Side-chain swaps in a nanobody against an archaeal SWIM-type domain protein

The target, a SWIM-type domain-containing protein from Archaea (possibly just one domain of it): MTTEEFKRNKRKVFKRIKSEEELDESLEKSIIEAYGSRGKRAIEVVKSGRVRRDKKRWFVQGREKEYEIVESHCSCYDYVLNIATGKADVDMCYHALAKNIQELLDMQ

The starting binder, a nanobody (VHH): QLQLVESGGGLVQAGGSLRLSCTASGSADHMGWFRQGPGKEREFVAVIFWDSGDTYYVDSVKGRFTISRDNAKNTLYLQMNSLKSEDTAVYYCAAIVEGGVGLFYWGKGTRVTVSS

Predicted complex (target, then binder):
Amino acid sequence: MTTEEFKRNKRKVFKRIKSEEELDESLEKSIIEAYGSRGKRAIEVVKSGRVRRDKKRWFVQGREKEYEIVESHCSCYDYVLNIATGKADVDMCYHALAKNIQELLDMQ
Amino acid sequence: QLQLVESGGGLVQAGGSLRLSCTASGSADHMGWFRQGPGKEREFVAVIFWDSGDTYYVDSVKGRFTISRDNAKNTLYLQMNSLKSEDTAVYYCAAIVEGGVGLFYWGKGTRVTVSS
């Protein structure tokens, strides 16, 4: 997927998330099309209730521990090694993606 | 609560050099630099894993910037050489403290302006 294709797909996905109260199957498919396996994992995190907010701070439960998310930044190795460096074709690890999905759903 | 204090920012001509410093009030597992240019979101620059000394950089600064540390002073450095106008940004020190919850800490930033 090209950078421009990803940006278009991301915009469509997040626009839909902003307008809906929950993730229906069509929206989930669109998230996975844009983010691949990170999208699938992020959906699982959201649906299993592993995103929490403490006042203005956001946390996501990973496999072994919890991570704080600031904007789209995560302390996990996928973020540092693949996302932040620009090696991955997407702009978030699955922890940060899950938080940003949950944050928008909570605004409904 | 870990506190991070950056210093070393300033005005420099393209092609010049600056060294940024960040002093931490305690230990961190990883420390790094982010930057926010005018009208842009904060972006990753470099990180050092404190125990191993392994370093990683965003491609746009490889070969020009060097991250390093002084364990005795709990101080992180960013040596910036061959500066370009696109390096103009507020540079933030960041630290990650591992535990049951991985926590992010940020400094207040130090401004770097590269004039052409």

The site combined a stretch of target strands and loops, including F59 and K65 through S75, with a helix carrying Y77, V80 and L81. The binder's CDR3 loop lay along one strand, with G100, G102 and F104 hydrogen bonding through the backbone to the target's E66 to E68 segment. Binder E98 formed a salt bridge with target K65, V101 rested against target F59 and E66, and F104 sat among target V70, H73, C74 and S75. Binder F49 and Y56 met the helix, while F34, F44 and I96 touched target H73, A84 and S75, respectively.

Numbering is sequential along each chain and follows no antibody scheme. Nothing here was measured: structures and binding effects alike were computed. Each trial was built on and compared with the best design so far, called the reference, which at first was the starting nanobody.

1. For the binder carrying H30->A and V101->N, predicted association with the target was disfavored relative to the reference. H30 had only grazed target Y77, and alanine made no lasting contact. N101 gave up valine's contact with target F59 and hardly reached E66, while the backbone bonds from binder G100 and G102 to target E66 disappeared. New contacts from binder E98 and L103 did not compensate. A polar residue at 101 may have loosened the strand pairing, though neither swap was tested alone.

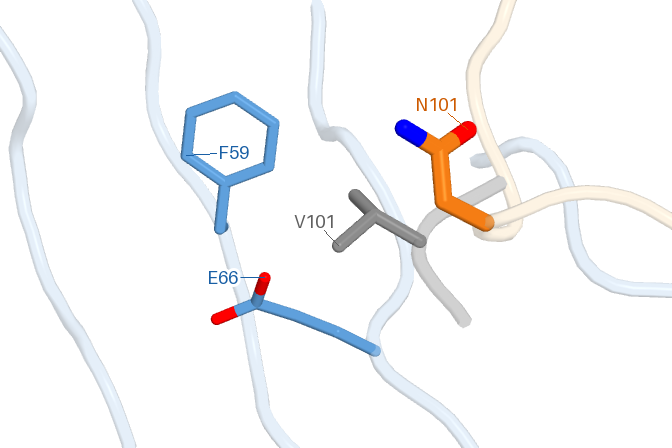
V101->N beside target F59 and E66, with the old side chain in gray, the new one in orange and target residues in blue. Dashes in these pictures mark polar contacts in a single prediction; the text counts only contacts that most of the models share.

2. Relative to the reference, F49->L with V101->N made the predicted interaction far weaker. F49 had leaned on target Y77 and V80, and V101 on target F59 and E66, but the variant could not be placed reliably on the target. There were therefore no new contacts to interpret. V101->N had now appeared in two losing pairs, which made it suspect without isolating its effect.

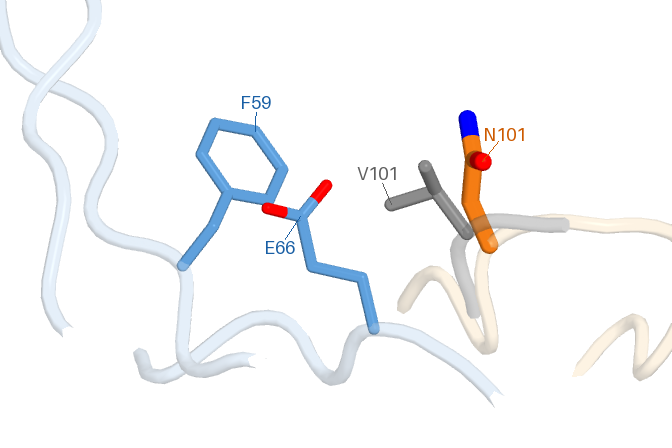
V101->N with target F59 and E66.

3. What F49->V together with F104->S did to modelled binding was reduce it sharply. Both swaps removed an aromatic ring, one from the target helix and the other from the patch formed by target V70, H73, C74 and S75. No dependable binding geometry emerged. Lost nonpolar surface was a reasonable explanation, but this pair could not show which ring mattered more.

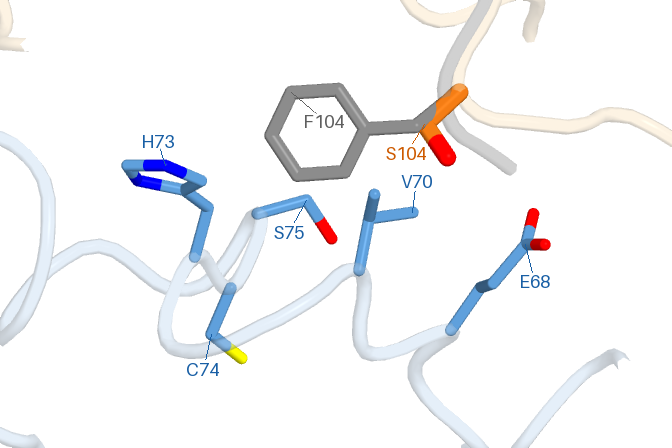
F104->S, laid onto the earlier design's pose, with target E68, V70, H73, C74 and S75.

4. Under F104->R alone, predicted affinity went down steeply. The binder again had no well-defined placement, and this time a single swap was responsible. Arginine is large, but it is flexible and charged, so it was probably a poor substitute for a flat, nonpolar ring against target V70, H73 and C74.

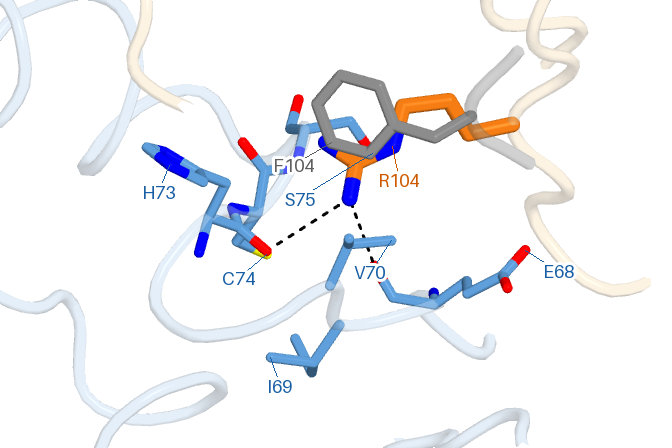
F104->R with target E68, I69, V70, H73, C74 and S75.

5. The computed outcome of E98->M for engagement of the target was a large improvement. The salt bridge to target K65 gave way to methionine lying against K65 and S75. Exposed salt bridges often earn little, because both charges must shed water to pair, and a flexible nonpolar chain may have suited the hydrocarbon part of the lysine better. The M98 design became the reference.

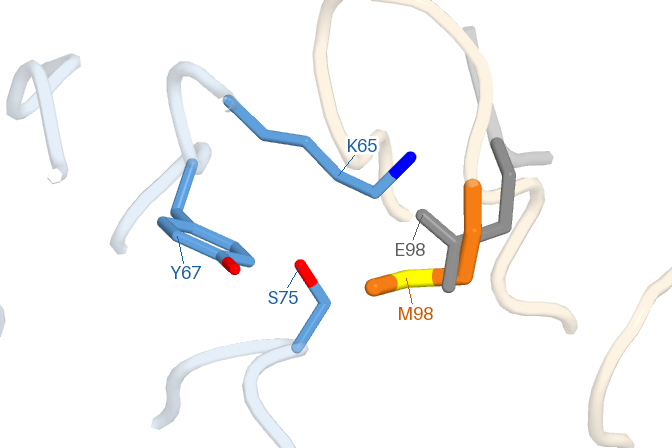
E98->M with target K65, Y67 and S75.

6. For the binder carrying S52->T, predicted association was on par with the reference. Neither serine nor threonine kept a steady contact with the target, so the extra methyl group presumably had nothing to act on. The swap was not carried forward.

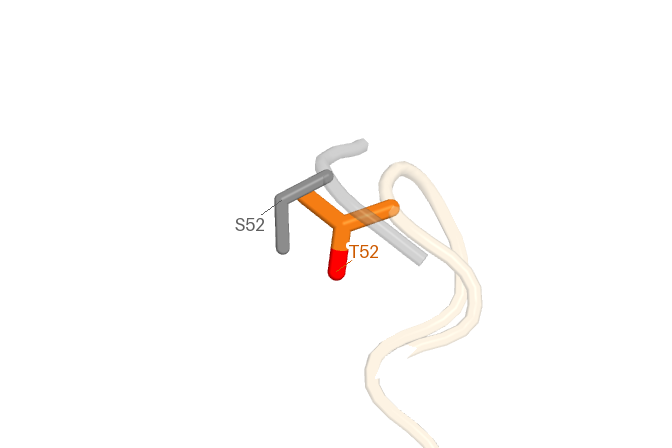
S52->T, with no target residue close enough to be drawn.

7. Relative to the reference, V101->Y made the modelled interaction much weaker. Tyrosine still touched target E66 but lost valine's contact with target F59, and the backbone bond from binder G100 to E66 went too. An aromatic ring might seem a natural partner for F59, but the space beside the paired strands apparently suited a compact side chain. Valine's branched shape also favors an extended backbone.

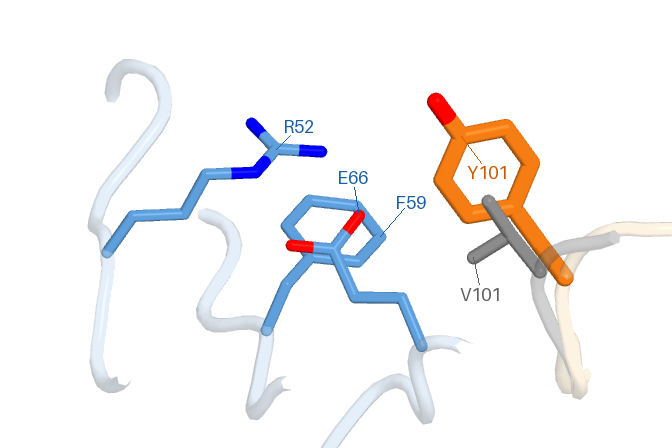
V101->Y with target R52, F59 and E66.

8. What F49->V did to predicted binding was essentially nothing. The ring had contacted target Y77, V80 and L81, and valine held none of them. Binder H30 settled against target Y77 and binder R42 gained a backbone hydrogen bond to target E71, perhaps offsetting the loss. F49 stayed in the reference, but the result pointed to F104->S as the likelier cause of the drop in trial 3.

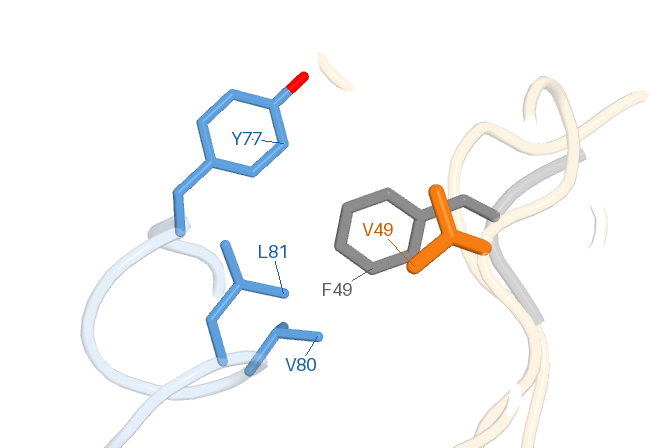
F49->V with target Y77, V80 and L81.

9. Under F104->L, computed affinity went down. Leucine kept only target H73, losing V70, C74, S75 and the backbone hydrogen bond to E68. Nearby, binder W106 moved from target V70 to H73, and binder R42 lost its bond to H73. Added helix contacts from binder H30 and V47 did not rescue the variant. Being hydrophobic seemed insufficient at 104 without the ring's reach and flat shape.

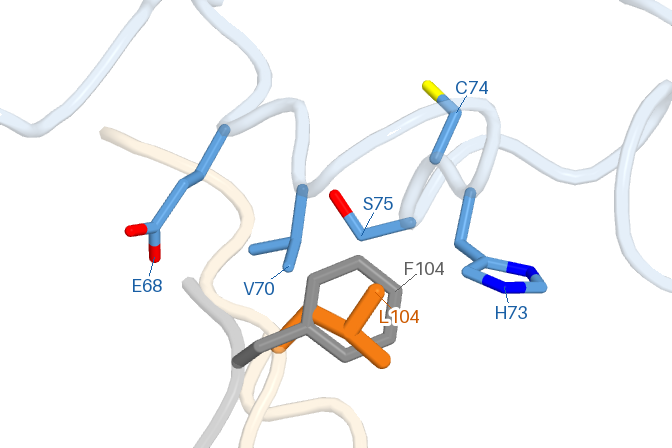
F104->L with target E68, V70, H73, C74 and S75.

10. The predicted outcome of G99->D with F104->M was a loss in binding. Methionine preserved most of the ring's contacts, missing only target V70. D99 lost glycine's backbone hydrogen bond to target K65, and neighboring G100 lost its bond to target E66. Either swap could have contributed, one by covering the patch less fully and the other by disturbing the loop backbone.

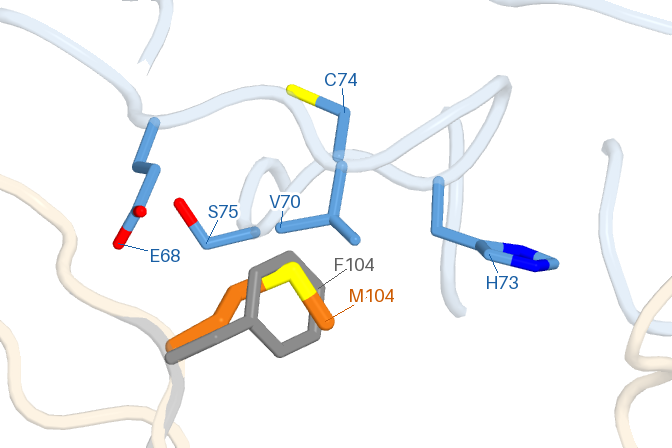
F104->M with target E68, V70, H73, C74 and S75.

11. For the binder carrying L103->E, modelled association was favored over the reference. Leucine had rested against target E68, whereas glutamate formed a salt bridge with target R57. That also put it near the negative charge of E68, but the attraction evidently outweighed the repulsion. Alongside trial 5, this suggested that a salt bridge's worth depended on its surroundings and on the alternative residue. E103 joined M98 in the reference.

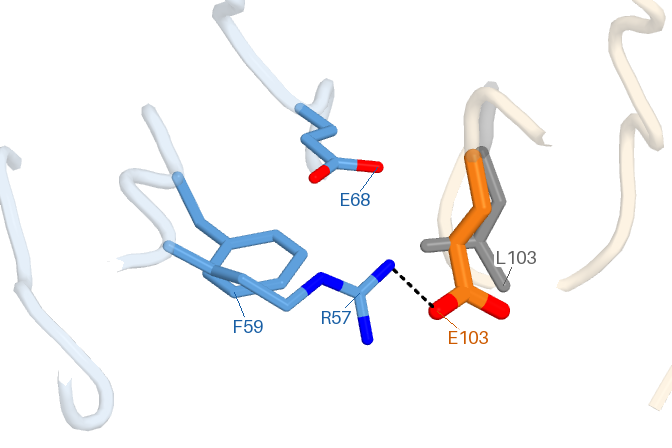
L103->E with target R57, F59 and E68.

12. Relative to the reference, G100->P made the predicted interaction neither stronger nor weaker. The backbone hydrogen bond with target E66 survived. Proline has no amide hydrogen to donate but can still accept a bond through its carbonyl, and the loop seemed to accommodate its ring here. The reference kept G100.

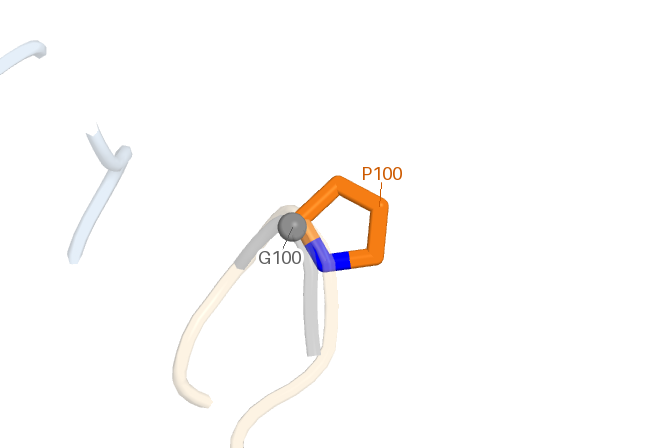
G100->P, with no target residue near enough to be shown.

13. What G99->P did to expected binding was reduce it greatly. Position 99 lost its backbone bond to target K65, binder G100 lost its bond to target E66, and binder E103 parted from target R57. Proline restricts the backbone as well as removing its amide hydrogen, and the effect seemed to spread along the loop. Aspartate at 99 had accompanied the same backbone losses, suggesting a conformation that glycine adopted most easily.

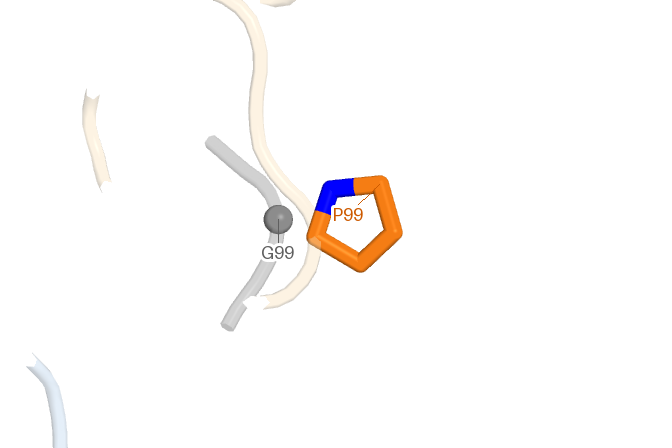
G99->P, with no target residue within drawing distance.

14. Under G100->R plus G102->K, predicted affinity went up. Both positions kept their backbone bonds, R100 with target E66 and K102 with target E66, E68 and S75. The lysine also lay against target K65 and Y67. Elsewhere, binder D29 hydrogen bonded to target Y77, while binder H30 and V47 contacted target Y77 and V80, respectively. No new salt bridge appeared, so added packing was a more plausible explanation than charge pairing, though the credit could not be divided. Both swaps entered the reference.

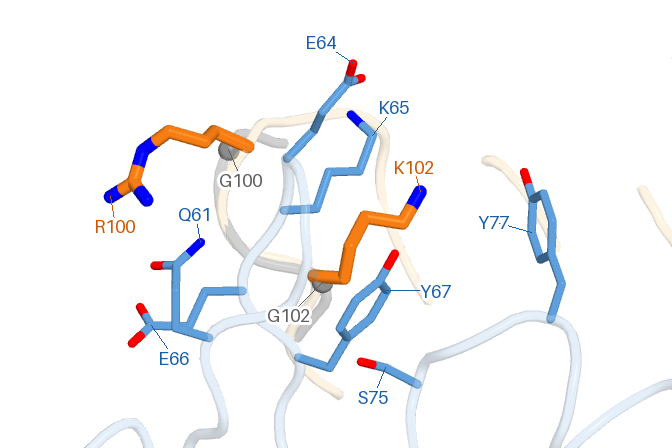
G100->R and G102->K with target Q61, E64, K65, E66, Y67, S75 and Y77.

15. The outcome of V101->Y on this new reference was a large loss in computed binding. Valine had still been touching target F59, and with tyrosine the binder could not be positioned with any certainty. This agreed with trial 7 despite the changed neighbors, supporting the idea that the ring was too bulky for the position.

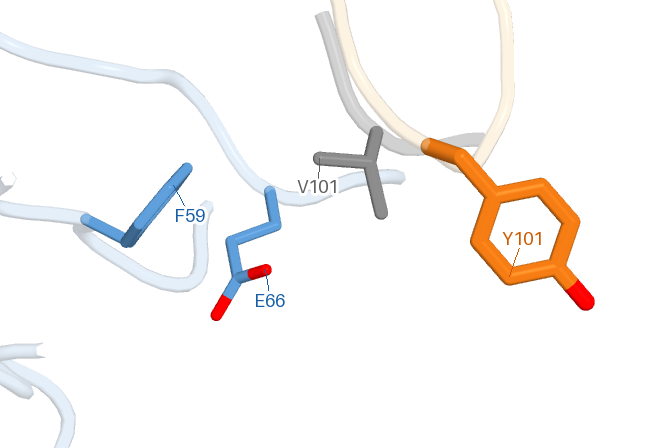
V101->Y with target F59 and E66.

16. For the binder carrying F104->N, predicted association was strongly disfavored relative to the reference. Asparagine retained the backbone bond and contact with target E68 but let go of V70, H73, C74 and S75. The binder shifted, and its D29 and H30 came away from target Y77. The ring therefore seemed to help orient the whole nanobody, which a small polar side chain could not do.

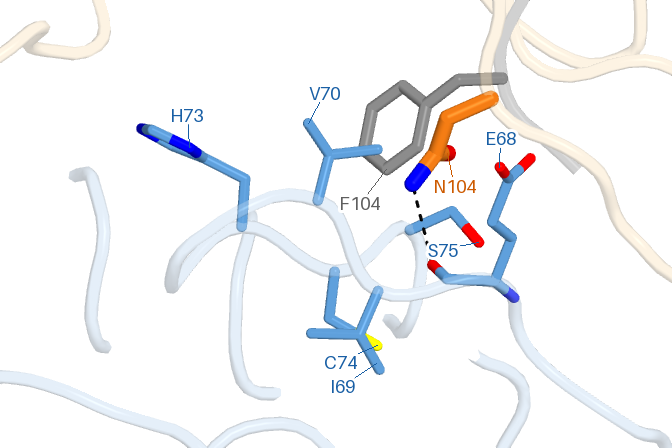
F104->N with target E68, I69, V70, H73, C74 and S75.

17. Relative to the reference, H30->L with E103->I made the modelled interaction far weaker. Position 30 moved from target Y77 to V80, and binder D29 lost its hydrogen bond to Y77, although binder M98 now reached that ring. Isoleucine gave up the salt bridge and only brushed target R57, F59 and E68, while binder F104 lost its packing against E68. The missing salt bridge probably cost something, but the changes at the helix could also have mattered.

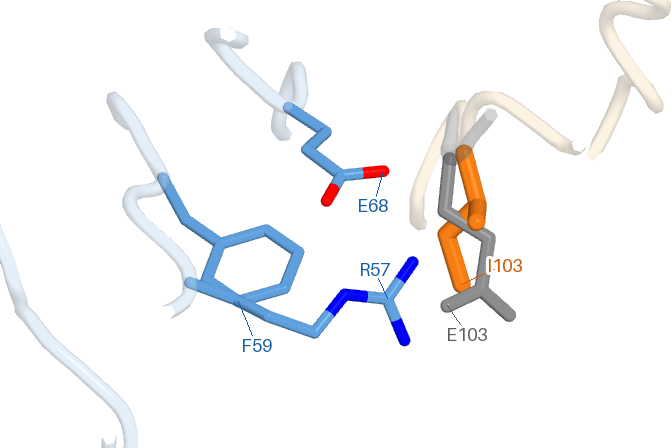
E103->I with target R57, F59 and E68.

The best design overall came from trial 14. It carried E98->M, G100->R, G102->K and L103->E, and was predicted to bind far better than the start.

Its sequence: QLQLVESGGGLVQAGGSLRLSCTASGSADHMGWFRQGPGKEREFVAVIFWDSGDTYYVDSVKGRFTISRDNAKNTLYLQMNSLKSEDTAVYYCAAIVMGRVKEFYWGKGTRVTVSS

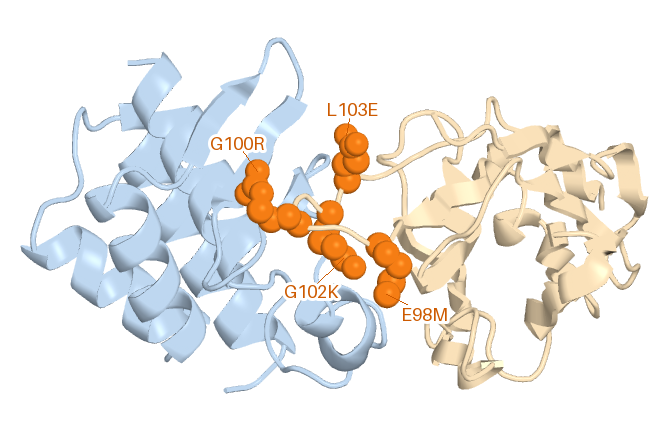
The final complex, with the target in pale blue, the binder in pale orange and the side chains that differ from the start as orange spheres.

Taken together, the predictions favored a binder whose CDR3 paired backbone to backbone with target E66 and E68 and set phenylalanine 104 against target V70, H73, C74 and S75. Within that loop they favored glycine at 99, a compact valine at 101 against target F59, and glutamate at 103 facing target R57. Methionine was much preferred to glutamate at 98, although it had no steady target contact in the final model, so contacts did not fully explain its benefit. Long, basic side chains at 100 and 102 were favored as a pair. Outside the loop, binder 49 tolerated valine and 52 tolerated threonine.

The changes to avoid, by these predictions, were replacing the ring at 104, especially with a polar or charged residue, putting tyrosine at 101, and putting proline at 99. Asparagine at 101, aspartate at 99, isoleucine at 103 and replacements for H30 also looked unfavorable, though each was seen only alongside another swap.